Student: What surface does this nanobody cover on its target, the putative ACR from Cardiobacterium?

The target sequence is MKSLALTALTLSLAAHADHVWLHDGEAIIRAEIAADNASRMRGLMYRPWLAPGTGMLFLFDPPQPVSFWMKNTLIPLDIRYYDVAGHLVAYHLATPCLSEPCTHYPGRGRVAYVLETRARYRLIPPTQPLRLLAVPPAWR

The starting nanobody is QLQLVESGGGLVQAGGSLRLSCTASGNPMRMGWFRQGPGKEREFVAYIKWYSGTTYYADSVKGRFTISRDNAKNTLYLQMNSLKSEDTAVYYCAAKALWSYKGLVWGKGTRVTVSS

Tutor: It covers a largely hydrophobic patch of strands, bordered by loops that carry both nonpolar and acidic residues. All structures and effects discussed here are a structural model's predictions, plausible but unconfirmed by experiment. Numbering runs sequentially along each chain, without an antibody scheme. Each mutant is made from and compared with the baseline, the best design so far.

Student: What does p.Leu98Tyr do in the binder's CDR3?

Tutor: Leu98 rests against the target's Tyr113 and Leu132. With tyrosine there, the mutant underperforms in silico. It has no reliable binding pose, so its contacts are unknown, but a polar hydroxyl may be unwelcome on this greasy surface.

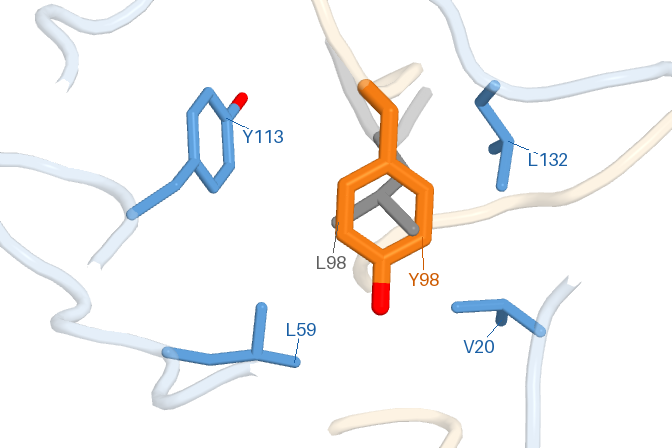
The p.Leu98Tyr mutation, with the old side chain in gray, the new one in orange, and target residues Val20, Leu59, Tyr113 and Leu132 in blue. Each close-up shows one of several predicted models, with close polar atoms joined by dashes; the text counts only contacts that most of the models share.

Student: And p.Ser52Arg, in CDR2?

Tutor: Ser52 lies against Ala35 and Asp36 in a target loop. This mutant is expected to be a weaker binder, and its placement is uncertain. Arginine might seem a natural partner for aspartate, but it may be too long for a spot that serine fits closely.

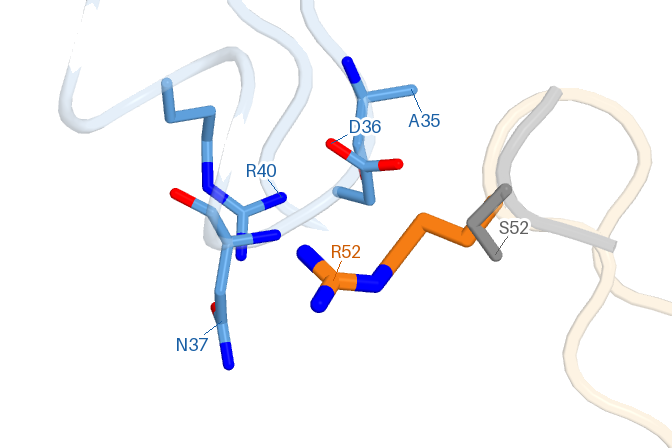
The p.Ser52Arg mutant laid onto the baseline pose, near target Ala35, Asp36, Asn37 and Arg40.

Student: What about p.Ser52Ile together with p.Leu98Thr?

Tutor: These alter both sites, the serine beside target Ala35 and Asp36 and the leucine on target Tyr113 and Leu132. The modelled interaction gets much weaker, with no dependable pose. Isoleucine could crowd the loop while threonine offers less hydrophobic surface, but their effects cannot be separated.

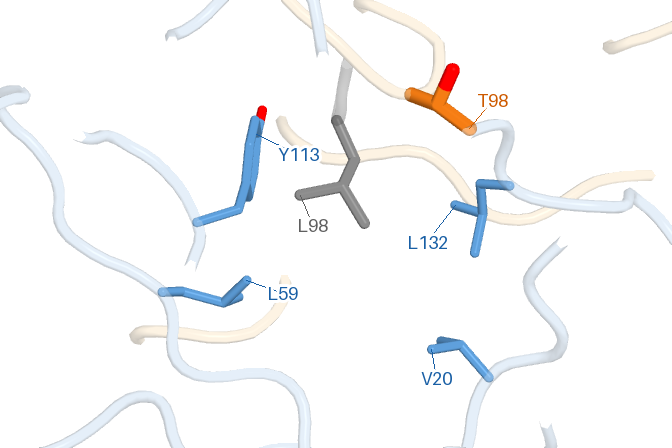
The p.Leu98Thr mutation beside target Val20, Leu59, Tyr113 and Leu132.

Student: How does p.Lys49His fare?

Tutor: Lys49, in CDR2, donates a hydrogen bond to the backbone of target Asp61. The mutant performs about the same in silico, so the baseline keeps lysine. Histidine only grazes Asp61, which suggests that this hydrogen bond is not essential.

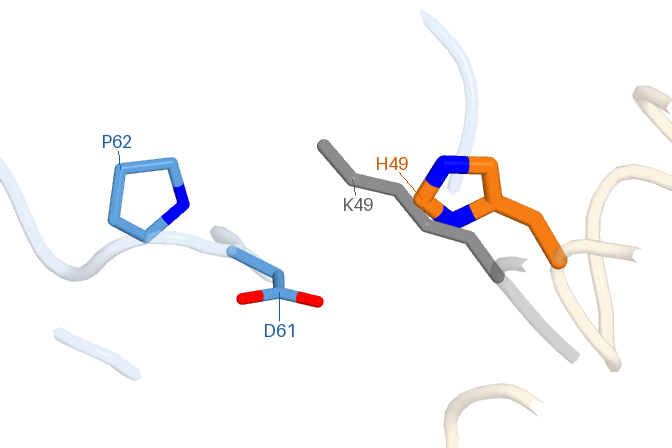
The p.Lys49His mutation beside target Asp61 and Pro62.

Student: What happens with p.Arg30His?

Tutor: Arg30, in CDR1, lies against target Asp61 and forms a salt bridge with it. Histidine makes the modelled interaction weaker. The new contacts cannot be trusted, but a shorter, mostly uncharged side chain is probably a poorer partner for the carboxylate.

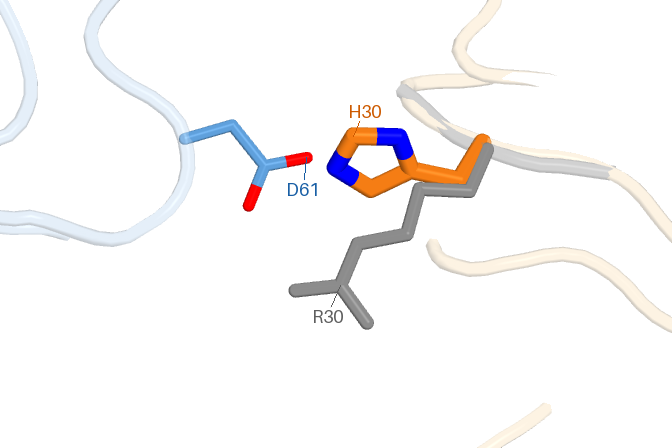
The p.Arg30His mutant superimposed on the baseline pose, with target Asp61.

Student: And p.Arg30Asn at the same position?

Tutor: Again the arginine paired with target Asp61 is replaced. The result underperforms in silico and has no clear pose. Asparagine can form hydrogen bonds, but it likely lacks the reach and charge this pairing favors.

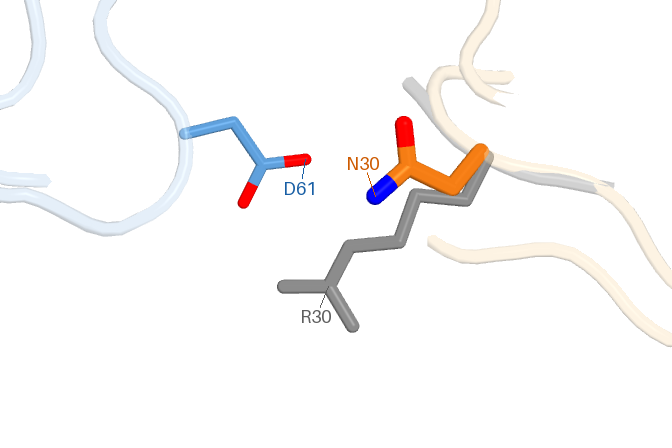
The p.Arg30Asn mutant placed on the baseline pose, with target Asp61.

Student: Suppose p.Arg30Ala and p.Lys49Ser come together?

Tutor: Both original residues hold target Asp61, arginine by its side chain and lysine by its backbone. This mutant is expected to be a far weaker binder. No convincing pose emerges. Two short, neutral residues may leave the acidic site without a partner, though each mutation's share is unknown.

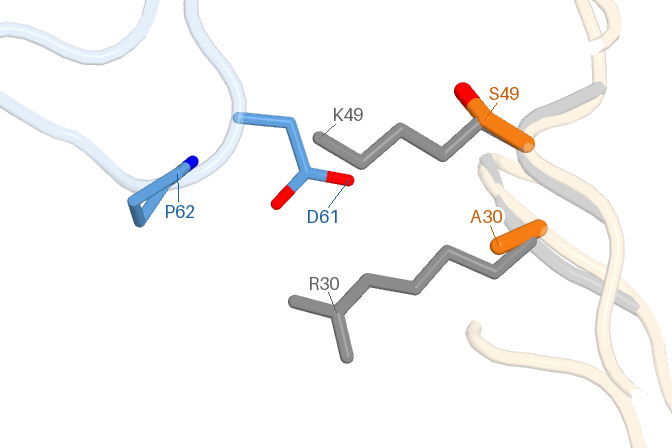
The p.Arg30Ala and p.Lys49Ser mutations laid onto the baseline pose, near target Asp61 and Pro62.

Student: What does p.Tyr51Asn do?

Tutor: Tyr51, in CDR2, lies across the target's Asp18 and its strand residues Ile33 and Leu59. The mutant underperforms by a wide margin in silico. Its position on the target is unresolved, but small, polar asparagine presumably cannot cover those nonpolar side chains as a ring does.

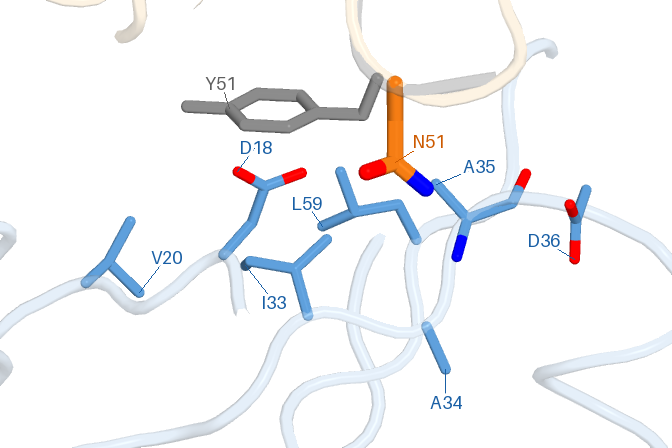
The p.Tyr51Asn mutant on the baseline pose, among target residues including Asp18, Val20, Ile33 and Leu59.

Student: How about p.Ser52Thr with p.Trp99Tyr?

Tutor: Ser52 touches target Ala35 and Asp36. Trp99, in CDR3, nestles among target Leu22, Leu57, Ala85, Gly86, Tyr113, Leu130 and Leu132. Its backbone hydrogen-bonds to Tyr113, and its side chain to the backbone of Leu130. With both mutations the modelled interaction gets weaker, and the pose is doubtful. Tyrosine's hydroxyl may suit that nonpolar pocket poorly, or threonine's extra methyl may crowd the loop.

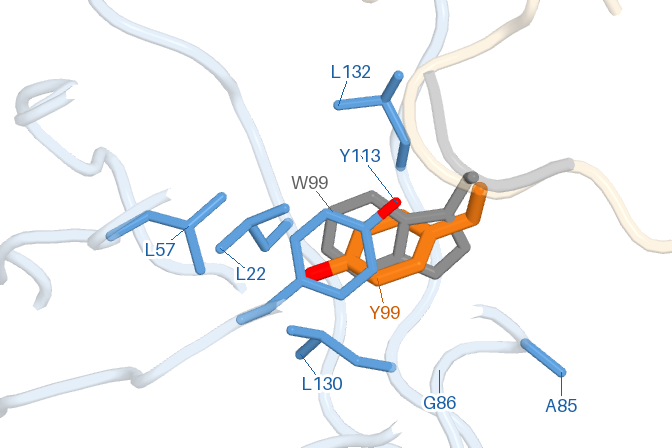
The p.Trp99Tyr mutation among target residues including Leu22, Leu57, Tyr113, Leu130 and Leu132.

Student: And p.Arg30Tyr with p.Trp99Ile?

Tutor: These replace the arginine bridging to target Asp61 and the tryptophan in the leucine-lined pocket. A weaker binder is expected, with no trustworthy contacts to inspect. Tyrosine has no positive charge and isoleucine has no flat ring, so either could be responsible.

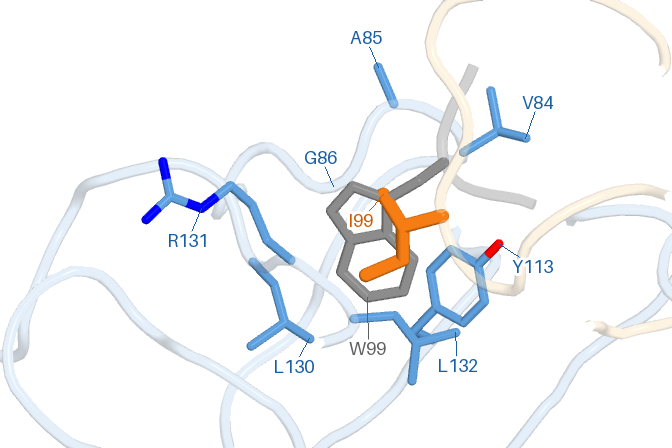
The p.Trp99Ile mutation near target residues including Ala85, Gly86, Tyr113, Leu130 and Leu132.

Student: What if the mutation is p.Arg30Lys?

Tutor: That puts a different positive residue where arginine meets target Asp61. The mutant underperforms in silico and cannot be placed reliably. Charge alone seems insufficient, perhaps because arginine's longer reach and flat guanidinium group match the carboxylate better.

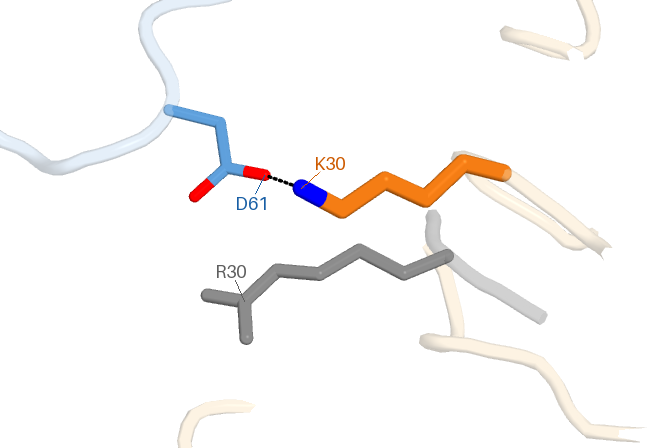
The p.Arg30Lys mutation beside target Asp61.

Student: What comes of p.Tyr51Met?

Tutor: The ring covering target Asp18, Ile33 and Leu59 gives way to a flexible, nonpolar chain. The modelled interaction gets weaker. The pose is uncertain, but the setback is smaller than with asparagine, suggesting that hydrophobic bulk does part of tyrosine's job.

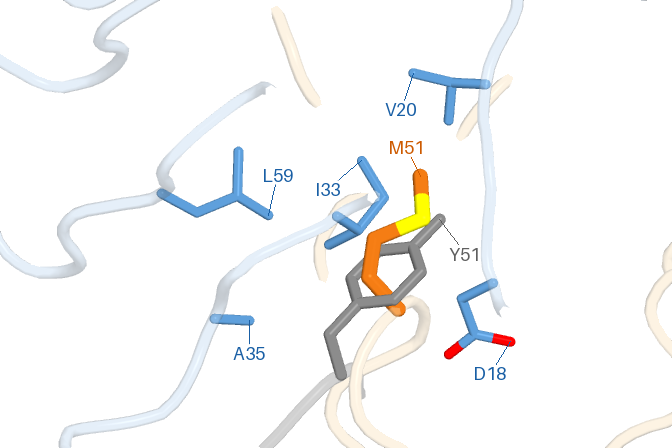
The p.Tyr51Met mutation with target Asp18, Val20, Ile33, Ala35 and Leu59.

Student: And p.Arg30Lys combined with p.Ser100Tyr?

Tutor: Arg30 pairs with target Asp61, while Ser100 in CDR3 just brushes target Val84. The combination is expected to be a weaker binder and lacks a credible pose. Lysine alone already underperforms, so this says little about tyrosine except that it brings no rescue.

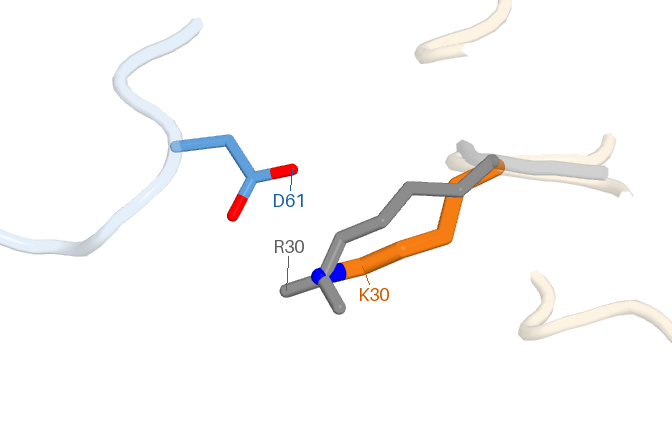
The p.Arg30Lys mutation of this double mutant, with target Asp61.

Student: What does p.Tyr101Ala do?

Tutor: Tyr101, in CDR3, hydrogen-bonds to target Asp83 and leans on Val84 and Ala85. The mutant outperforms in silico and becomes the baseline. Alanine makes only glancing contact with Val84, so the contacts do not explain the gain. Possibly losing the bulky ring lets CDR3 settle more comfortably.

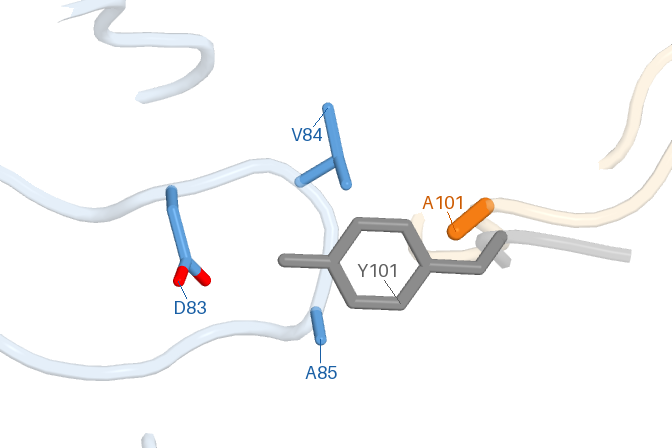
The p.Tyr101Ala mutation beside target Asp83, Val84 and Ala85.

Student: On that baseline, what about p.Met29Leu with p.Trp99Phe?

Tutor: Here Met29, in CDR1, touches target Asp61 and Tyr113, while Trp99 fills its pocket and hydrogen-bonds to target Tyr113 and Leu130. The modelled interaction gets stronger, and both mutations are carried forward.

Leu29 touches Asp61. Phe99 keeps the packing against target Leu22, Leu57, Gly86, Tyr113, Leu130 and Leu132, and its backbone still bonds to Tyr113, but the bond to Leu130 is gone. Binder Ser100 gains a backbone-to-backbone hydrogen bond with target Val84. A nonpolar ring seems sufficient for the pocket, though neither mutation can take the credit alone.

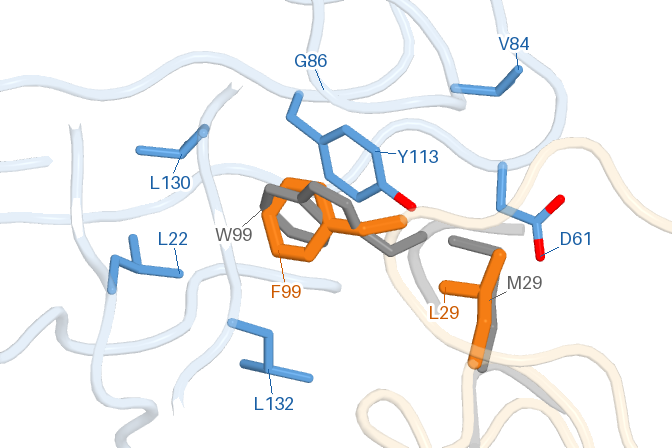
The p.Trp99Phe and p.Met29Leu mutations with target residues including Leu22, Asp61, Val84, Tyr113 and Leu130.

Student: How does p.Lys49Asn compare?

Tutor: Lys49 still bonds to the backbone of target Asp61. This mutant underperforms in silico, so lysine stays. Asparagine hardly reaches Asp61, and binder Arg30 loses its packing there. Histidine also gives up the hydrogen bond, without a clear cost on the earlier baseline, so that loss alone does not explain the result.

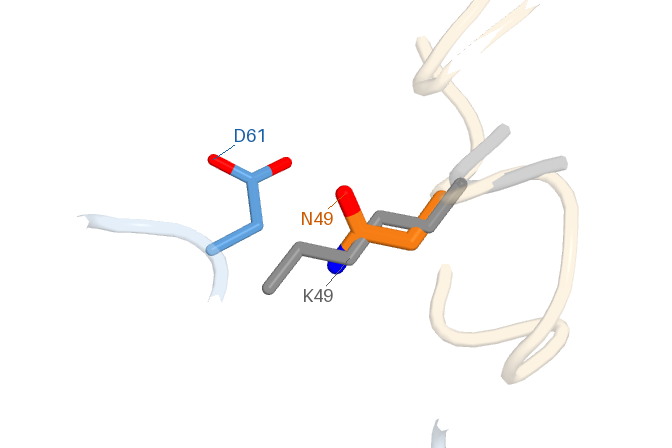
The p.Lys49Asn mutation beside target Asp61.

Student: What happens with p.Leu98Trp?

Tutor: Leu98 sits on target Tyr113 and Leu132. The mutant is expected to be a stronger binder and becomes the baseline. Tryptophan keeps both contacts and extends to Val20, Leu57 and Leu59 on the target's strands, while binder Phe99 adds contact with target Arg131. The binder's Leu29 and Arg30 stop packing against target Asp61, and its Asn71 loses a hydrogen bond to target Asp18. Wider hydrophobic coverage probably outweighs those losses, since the double ring offers more nonpolar surface than leucine or tyrosine.

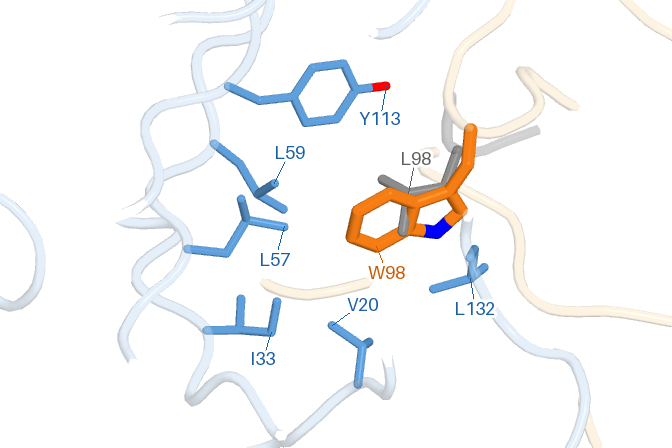
The p.Leu98Trp mutation among target Val20, Ile33, Leu57, Leu59, Tyr113 and Leu132.

Student: And p.Arg30His on this baseline?

Tutor: Arg30 still has its salt bridge to target Asp61. The modelled interaction gets weaker, so arginine remains. Histidine touches Asp61 and hydrogen-bonds to it, and binder Lys49 gains a salt bridge there. Apparently this arrangement does not make up for arginine's own pairing.

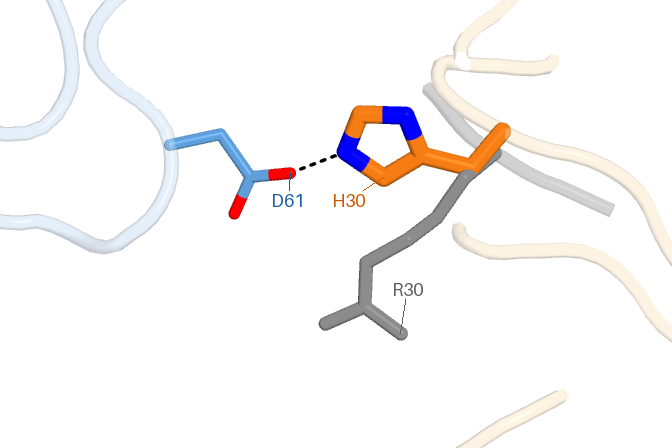
The p.Arg30His mutation beside target Asp61.

Student: Which design is best overall?

Tutor: The one carrying p.Met29Leu, p.Leu98Trp, p.Trp99Phe and p.Tyr101Ala. It far outperforms the starting nanobody in silico, and its interface is predicted with confidence.

Its sequence is QLQLVESGGGLVQAGGSLRLSCTASGNPLRMGWFRQGPGKEREFVAYIKWYSGTTYYADSVKGRFTISRDNAKNTLYLQMNSLKSEDTAVYYCAAKAWFSAKGLVWGKGTRVTVSS

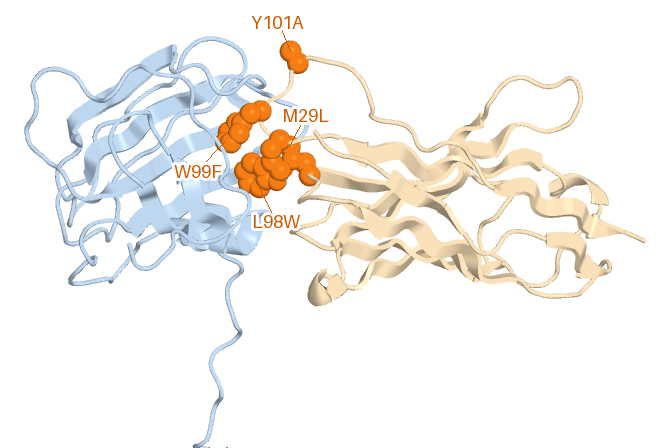
The whole final complex, with the target in pale blue, the binder in pale orange and the side chains that differ from the start as orange spheres.

Student: So what does this target want from a binder?

Tutor: The predictions favor aromatic side chains over its hydrophobic strands. Binder Trp98 spans target Val20, Leu57, Leu59, Tyr113 and Leu132. Binder Phe99 occupies the neighboring pocket by target Leu22 and Leu130, and binder Tyr51 covers target Ile33 and Leu59. In the final design, binder Leu29 also rests on target Tyr113, and the backbones of Phe99 and Ser100 bond to target Tyr113 and Val84, respectively.

At the acidic edge, they favor arginine at binder position 30 for target Asp61, supported by lysine at 49, where histidine appears tolerated. Small residues fare best at two other binder positions, serine at 52 and alanine at 101.

They argue against replacing Arg30, even with lysine, and against losing the ring at 51. Asparagine at 49, arginine at 52 and tyrosine at 98 are also disfavored. Threonine at 98, isoleucine or threonine at 52, and tyrosine or isoleucine at 99 are suspect too, but that evidence comes only from double mutants.